# Mutating a minibinder against ribosomal protein eL18

The target is the archaeal large ribosomal subunit protein eL18.

Target sequence: MKPTGPTTLELRKLIIELRKLSNKQKVNLWKRIADDLEKPTRKRREANLYRINKYTKQGETALIPGKVLSLGDLDKKLTVAAYRFSNQAKEKINKIGKAITIRELIKENPKGKKIRIIG

Starting binder sequence: SRERKRYIEDLKDQMRLMRNLPGPDNRKLRKLARKGIRAKTVKEIIYYSNKILNAKVSKEGRKIYRQIKRGMKKSLRRLKKAA

A model of the two together, with the target as the first chain:
């Protein structure tokens, strides 16, 4: 039985889109994220809210090429972009900031300004 | 059901946090978490969730454990109700 969430095809389309955007915008960030996302699922990064809060400054966007987990809290208004979020992490982030997908991030900020990669 | 799958994933996400609980004396708990992450049936997931929630936890990592435990209790209650 196949999982009901995002498919391997959807992930591959995202990776291709990130590489195209990197070339178009001359922004190496998107190529770096594409490379991280190509890793096998078992090797993809997990980041908790402790790390996100610690390493992301007010006014920056945290970008996780992997899954955000709910341990910890945010004490500042942050935008957090990730491939996936646990439901509890999404709830905690949205109380004070904004949880968005990587697809939403590249539409809103294609030049990759003020982004900090966590993980 | 979709609700059941959601609560299973929530529990596994909490187990992913538990597998990284610090302290050499918490190795059994971390092992239970890894087994729960690999579990394939609702019965197994409930079994490992209960084992983790009733585990004796050494002082190292106890604060982190309690924080994760709160989320696990919520998700487990919802899974049992949906099952």
């Amino acid at each position: 039985m196949k999982p009901t969430g995002p498919t391997t095809l959807e992930l591959r389309k995202l990776i291709i889109e990130l590489r195209k955007l990197s070339n178009k915008q001359k922004v190496n960030l998107w190529k770096r994220i594409a490379d991280d996302l190509e890793k096998p699922t078992r090797k993809r990064r997990e980041a908790n809210l402790y790390r996100i809060n610690k390493y992301t400054k007010q006014g920056e966007t945290a970008l996780i090429p992997g899954k955000v987990l709910s341990l910890g809290d945010l004490d500042k208004k942050l935008t957090v972009a990730a491939y996936r979020f646990s439901n509890q992490a999404k709830e905690k982030i949205n109380k004070i900031g904004k949880a968005i997908t990587i697809r939403e991030l590249i539409k809103e900020n294609p030049k990759g300004k003020k982004i900090r990669i966590i993980g | 059901s979709r609700e059941r799958k959601r609560y299973i994933e929530d529990l596994k996400d909490q187990m992913r946090l538990m597998r990284n609980l610090p302290g050499p004396d918490n190795r059994k708990l971390r092992k239970l978490a890894r087994k729960g992450i690999r579990a394939k049936t609702v019965k197994e997931i409930i079994y490992y969730s209960n084992k983790i929630l009733n585990a004796k936890v050494s002082k190292e990592g106890r604060k982190i454990y309690r924080q994760i435990k709160r989320g696990m209790k919520k998700s487990l209650r919802r899974l049992k109700k949906a099952a």

Every structure and outcome here is a computational prediction, not a measurement.

## Trial 1: Q67S and K74S

In the binder's helix 4, Q67 rests against target L71, while K74 has no steady partner. Should Q67S and K74S go into affinity maturation?

Yes; they are predicted to boost binding, and this variant replaces the starting design as the reference, on which further mutations are built. S67 only grazes target L71, and binder D13 now packs against target K67. A smaller side chain may let the helices settle differently, though neither mutation is tested alone.

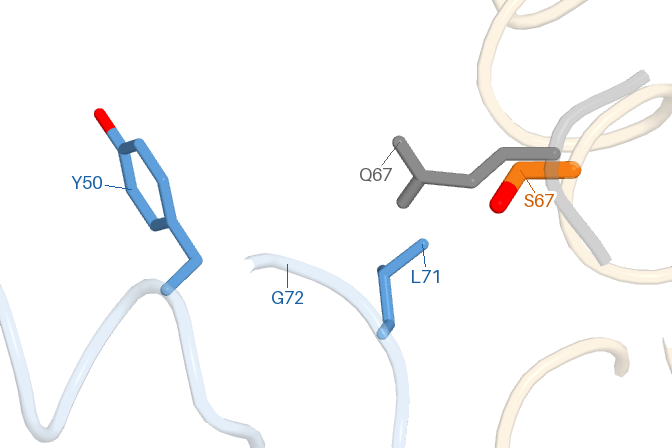
Q67S near target Y50, L71 and G72, with the old side chain gray, the new one orange and target residues blue. The close-ups each come from a single predicted structure, whose polar contacts are dashed; a bond that most other predictions lack is treated as absent in the text.

## Trial 2: E9Y and S67M

Binder E9, in helix 1, forms a salt bridge with target K67, and S67 brushes target L71. What do E9Y and S67M do to the strength of the complex?

They weaken it greatly in the prediction, which yields no reliable pose. Lost charge pairing or renewed bulk at binder position 67 could be responsible.

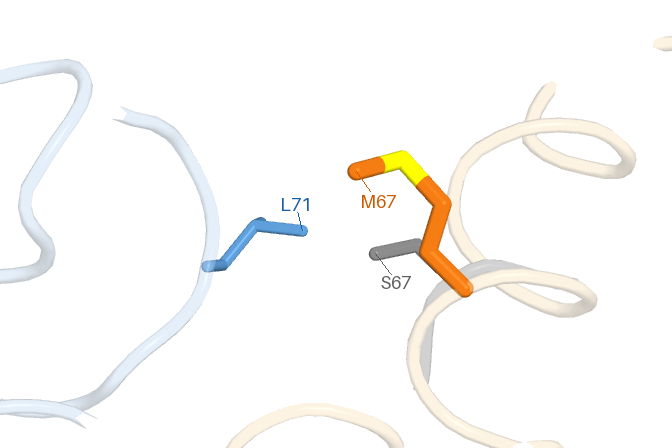
S67M overlaid on the reference pose, beside target L71.

## Trial 3: E3K, Q14L and G71D

In helix 1, binder E3 has no steady contact and Q14 hydrogen-bonds to target S70 and Q88. In helix 4, the G71 backbone also bonds to target Q88. Are E3K, Q14L and G71D harmful or helpful?

Very harmful, by prediction, and no convincing complex emerges. Leucine cannot make glutamine's side-chain hydrogen bonds, but any of the three could be to blame.

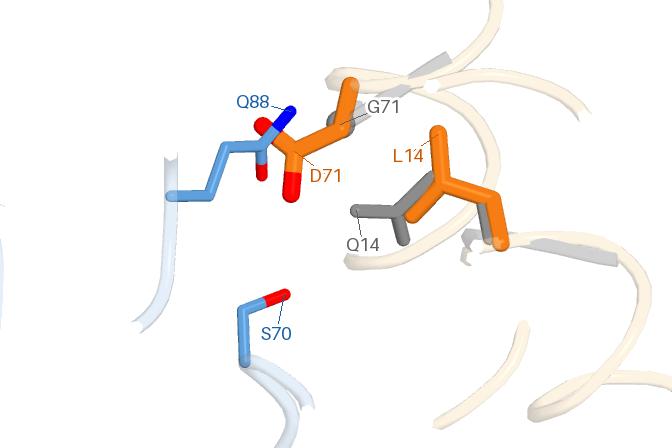
G71D and Q14L overlaid on the reference pose, with target S70 and Q88.

## Trial 4: M15K and K31R

Neither binder M15 in helix 1 nor K31 in helix 2 steadily touches the target. Would one anticipate weaker binding with M15K and K31R?

Yes, far weaker binding is predicted, with no dependable placement. Interface contacts do not explain this; perhaps a charge at position 15 disturbs the binder's own packing.

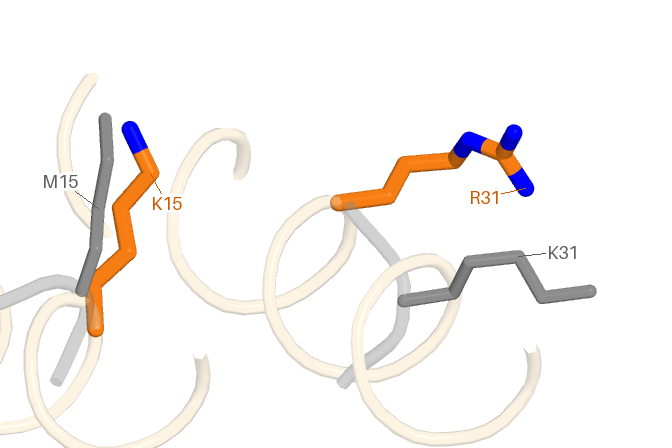
M15K and K31R, with no target residue near enough to draw.

## Trial 5: E9Y and D13N

Binder E9 and D13, a turn apart in helix 1, both pair with target K67, and D13 also lies against target L69 and S86. True or false: E9Y with D13N strengthens binding.

False; predicted binding gets much weaker and the pose becomes uncertain. Asparagine roughly preserves aspartate's shape, but the pair removes both negative charges facing the lysine, a plausible cause.

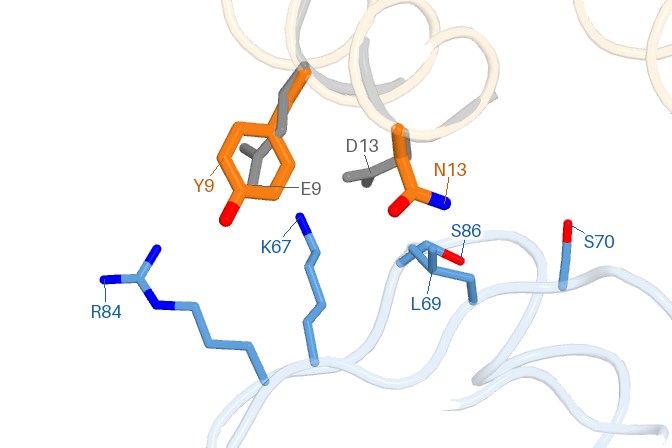
D13N and E9Y overlaid on the reference pose, with target K67, L69 and S86.

## Trial 6: D13I and R19L

Along helix 1, binder D13 forms a salt bridge with target K67, and R19 another with target E46. Is binding worse or better with D13I and R19L?

Far worse, as computed, with no settled pose. Hydrocarbon side chains can replace neither bridge, which probably leaves the target's charges less well matched.

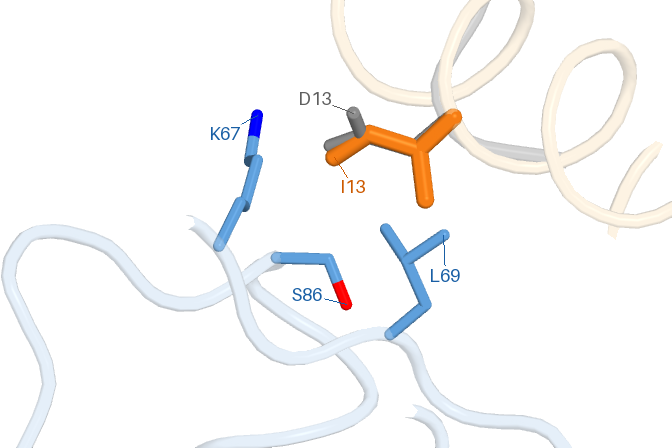
D13I overlaid on the reference pose, with target K67, L69 and S86.

## Trial 7: E9D, Q14R and L17Y

Binder E9 pairs with target K67, Q14 bonds to target S70 and Q88, and L17, further along helix 1, nestles against target L69 and L71. Do E9D, Q14R and L17Y belong in affinity maturation?

No; they are predicted to undermine binding severely, and the binder cannot be placed reliably. Aspartate shortens the acid's reach, while arginine and tyrosine may crowd the target loop.

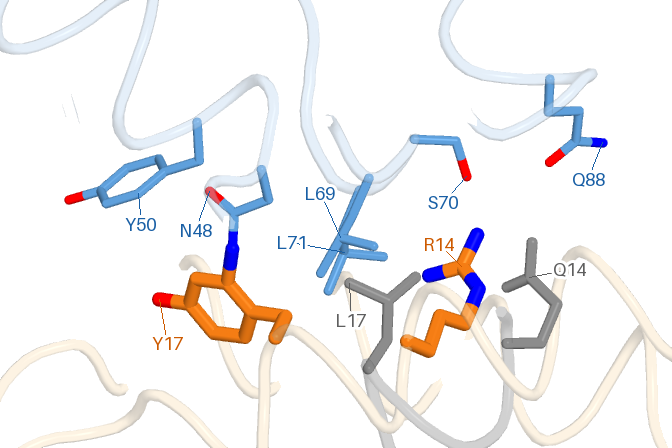
L17Y and Q14R near target L69, S70, L71 and Q88.

## Trial 8: E9K and D13M

Binder E9 and D13 share target K67 as their salt-bridge partner. How do E9K and D13M affect the strength of the complex?

The modelled complex is much weaker and lacks a trustworthy pose. As in trial 5, both acids disappear, and here the new lysine may also repel target K67.

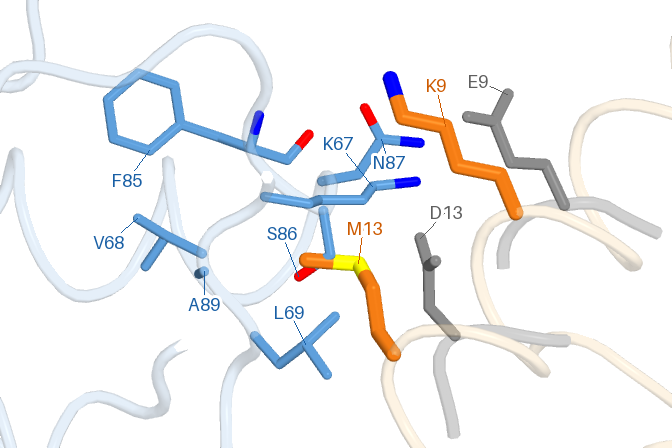
D13M and E9K overlaid on the reference pose, with target K67, L69 and S86.

## Trial 9: Q14Y and G71L

Binder Q14 hydrogen-bonds to target S70 and Q88, and the G71 backbone to that same Q88. Do Q14Y and G71L harm or help?

They are expected to do great harm, and no clear binding mode appears. Two bulky, largely nonpolar groups may suit this polar patch poorly.

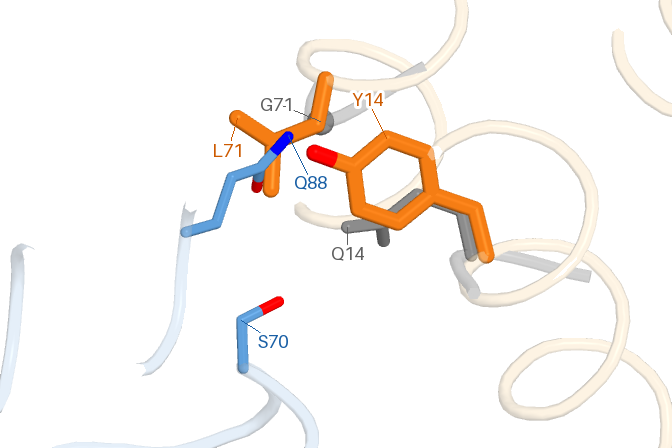
Q14Y and G71L overlaid on the reference pose, with target S70 and Q88.

## Trial 10: L17E and G61Y

Binder L17 leans on target L69 and L71, whereas G61 in helix 4 has no lasting contact. Would one expect L17E with G61Y to bind less well than the reference?

Yes, much weaker binding is anticipated, with the pose unresolved. A carboxylate is probably costly beside two leucines, although tyrosine might also disrupt the binder's fold.

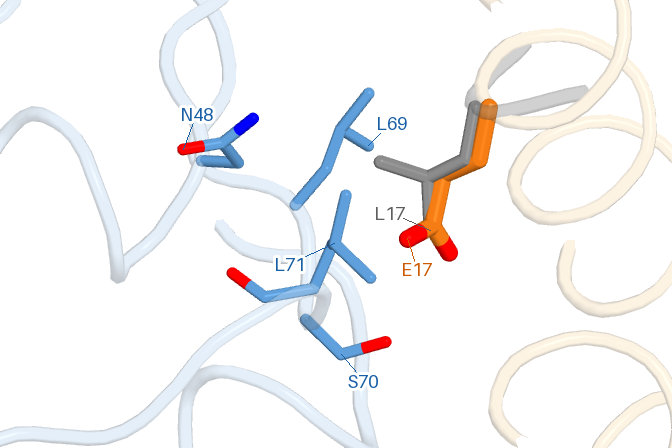
L17E overlaid on the reference pose, with target N48, L69, S70 and L71.

## Trial 11: R6L and D10L

Early in helix 1, binder R6 skims target N87 and D10 hydrogen-bonds to it. True or false: R6L and D10L tighten binding.

False; computed binding falls sharply, leaving no credible pose. Leucines offer the asparagine no side-chain hydrogen bond, which may explain the loss.

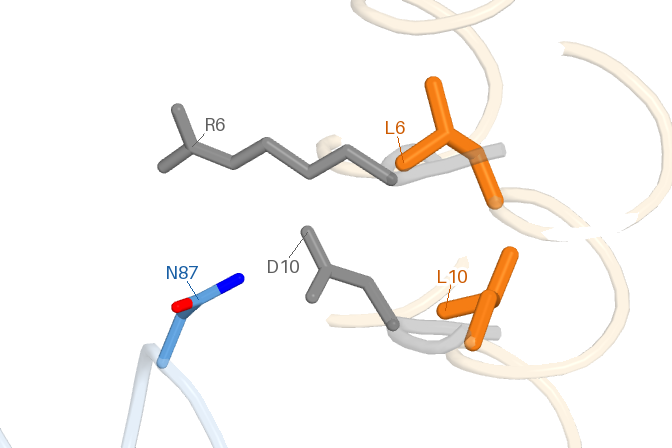
D10L and R6L overlaid on the reference pose, beside target N87.

## Trial 12: S1N, G71D and M72L

Binder G71 reaches target Q88 through its backbone, while S1 at the chain's start and M72 in helix 4 make no steady contact. Is binding worse or better with S1N, G71D and M72L?

Far better, by prediction, and all three mutations enter the reference. D71 hydrogen-bonds to target S70, lies against target Q88 and forms a salt bridge with target K92. Binder R6 now engages target N87 and E91, and L17 meets target S70. Meanwhile, binder E9 loses its bridge to target K67, D13 its packing there, and Q14 its bond to target Q88.

An acid between a hydroxyl and a lysine is the likeliest source of the gain, though it is not isolated. G71D also appears in trial 3, so that setback probably involves its companions.

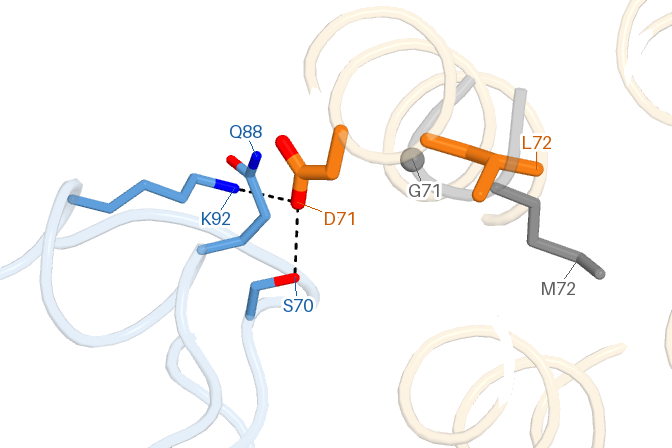
G71D and M72L with target S70, Q88 and K92.

## Trial 13: L17S and N20L

Binder L17 covers target L69, S70 and L71, and N20, also in helix 1, touches target L71. Should L17S and N20L advance to affinity maturation?

No; they are predicted to undermine binding badly. S17 still touches target L71 and bonds to its backbone, while L20 moves against target E46. Despite new contacts with target Q88 and L71, binder D10, Q14 and R16 lose their polar links to target N87, S70 and E46, respectively. Leucine beside the glutamate may displace R16 and shift the helix.

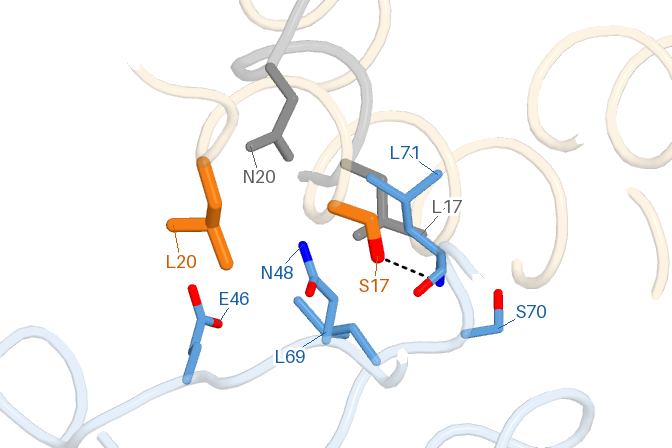
L17S and N20L with target E46, L69, S70 and L71.

## Trial 14: Q14L, K69L and S75G

Binder Q14 hydrogen-bonds to target S70. In helix 4, S75 bonds to target Q88 and K69 has no regular partner. What do Q14L, K69L and S75G do to the complex?

They greatly reduce its predicted strength, and no firm pose remains. Two hydrogen-bonding side chains vanish, and glycine may loosen the helix.

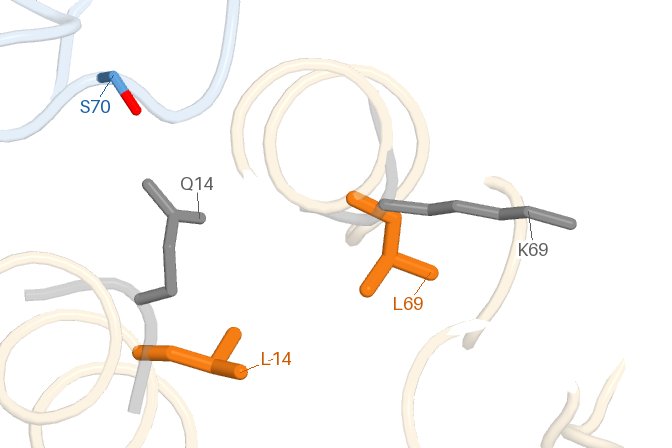
Q14L and K69L overlaid on the reference pose, with target S70.

## Trial 15: L17S and N26S

Binder L17 sits against target L69, S70 and L71, while N26 in helix 2 makes no consistent contact. Are L17S and N26S harmful or helpful?

Helpful, according to the prediction, and this variant becomes the reference. S17 keeps only the contact with target L71, and binder D71 stops packing against target Q88, so the contacts do not explain the gain. Serine is evidently tolerable here, which points to N20L, alone or combined with it, as the trouble in trial 13.

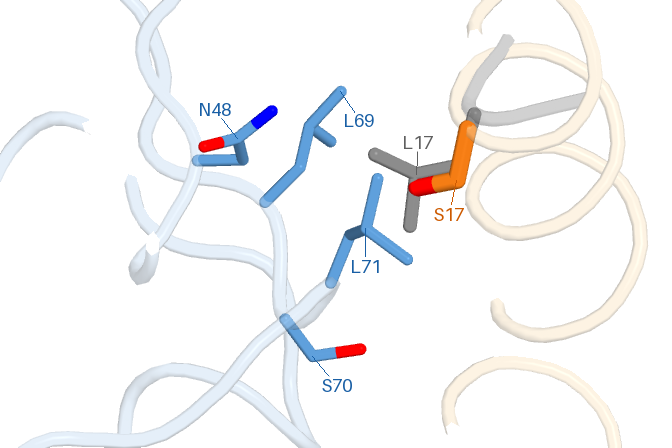
L17S with target N48, L69, S70 and L71.

## Trial 16: R6Q and D71E

Binder R6 lies on target N87 and pairs with target E91, while D71 links target S70, Q88 and K92. Would one anticipate poorer binding with R6Q and D71E?

Yes, far poorer binding is predicted. Q6 loses the salt bridge and hardly reaches target N87, though E71 retains the bonds to target S70 and K92. Binder D10, Q14 and S67 lose hydrogen bonds to target N87, S70 and G72, respectively. The missing positive charge may matter, or the longer acid may nudge the helices out of position.

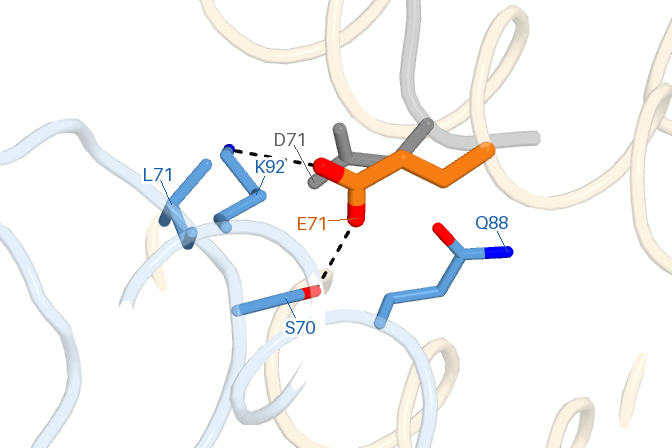
D71E with target S70, L71, Q88 and K92.

## Trial 17: D10S, N20Q and D71Y

Binder D10 bonds to target N87, N20 touches target L71, and D71 engages target S70, Q88 and K92. True or false: D10S, N20Q and D71Y strengthen binding.

False; modelled binding is much weaker, without a reliable pose. Tyrosine gives up the charge facing target K92, and serine may be too short to reach target N87.

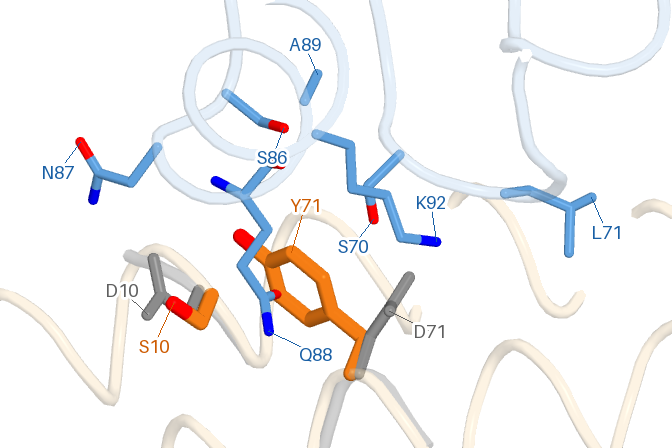
D71Y and D10S overlaid on the reference pose, with target S70, N87, Q88 and K92.

## What eL18 wants from a binder

The best design overall comes from trial 15. It carries S1N, L17S, N26S, Q67S, G71D, M72L and K74S, and is predicted to bind far better than the start, with a confidently modelled interface.

Final binder sequence: NRERKRYIEDLKDQMRSMRNLPGPDSRKLRKLARKGIRAKTVKEIIYYSNKILNAKVSKEGRKIYRSIKRDLKSSLRRLKKAA

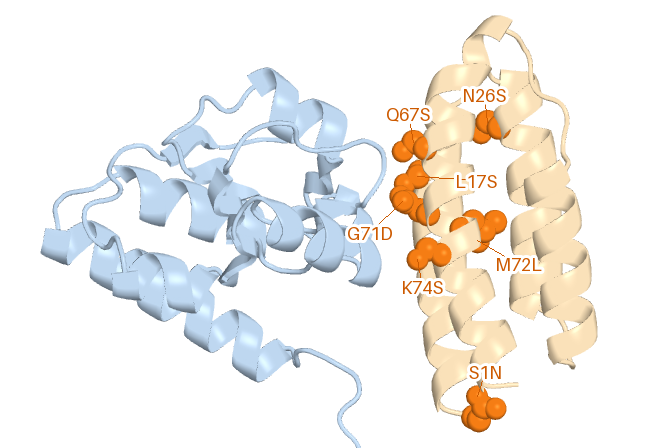
The final complex, with the target pale blue, the binder pale orange and mutated side chains as orange spheres.

The predictions favor a largely polar face on helices 1 and 4 that complements the target's charges. In helix 1, that means arginines at 6 and 16 for target E91 and E46, aspartate at 13 for target K67, and hydrogen-bonding D10 and Q14 for target N87 and S70. In helix 4, it means a small serine at 67 for the backbone of target G72, a short acid at 71 for target S70 and K92, and arginines at 70 and 78 for target D73 and E91. Binder S17, N20 and I64 surround target L71.

Since the mutations come in groups, and binder positions 16, 64, 70 and 78 are never varied, these preferences are inferences. The predictions disfavor trading polar partners for hydrophobic ones, adding bulk at binder positions 14, 67 or 71 beyond the final residues, and placing an acid against the target's leucines.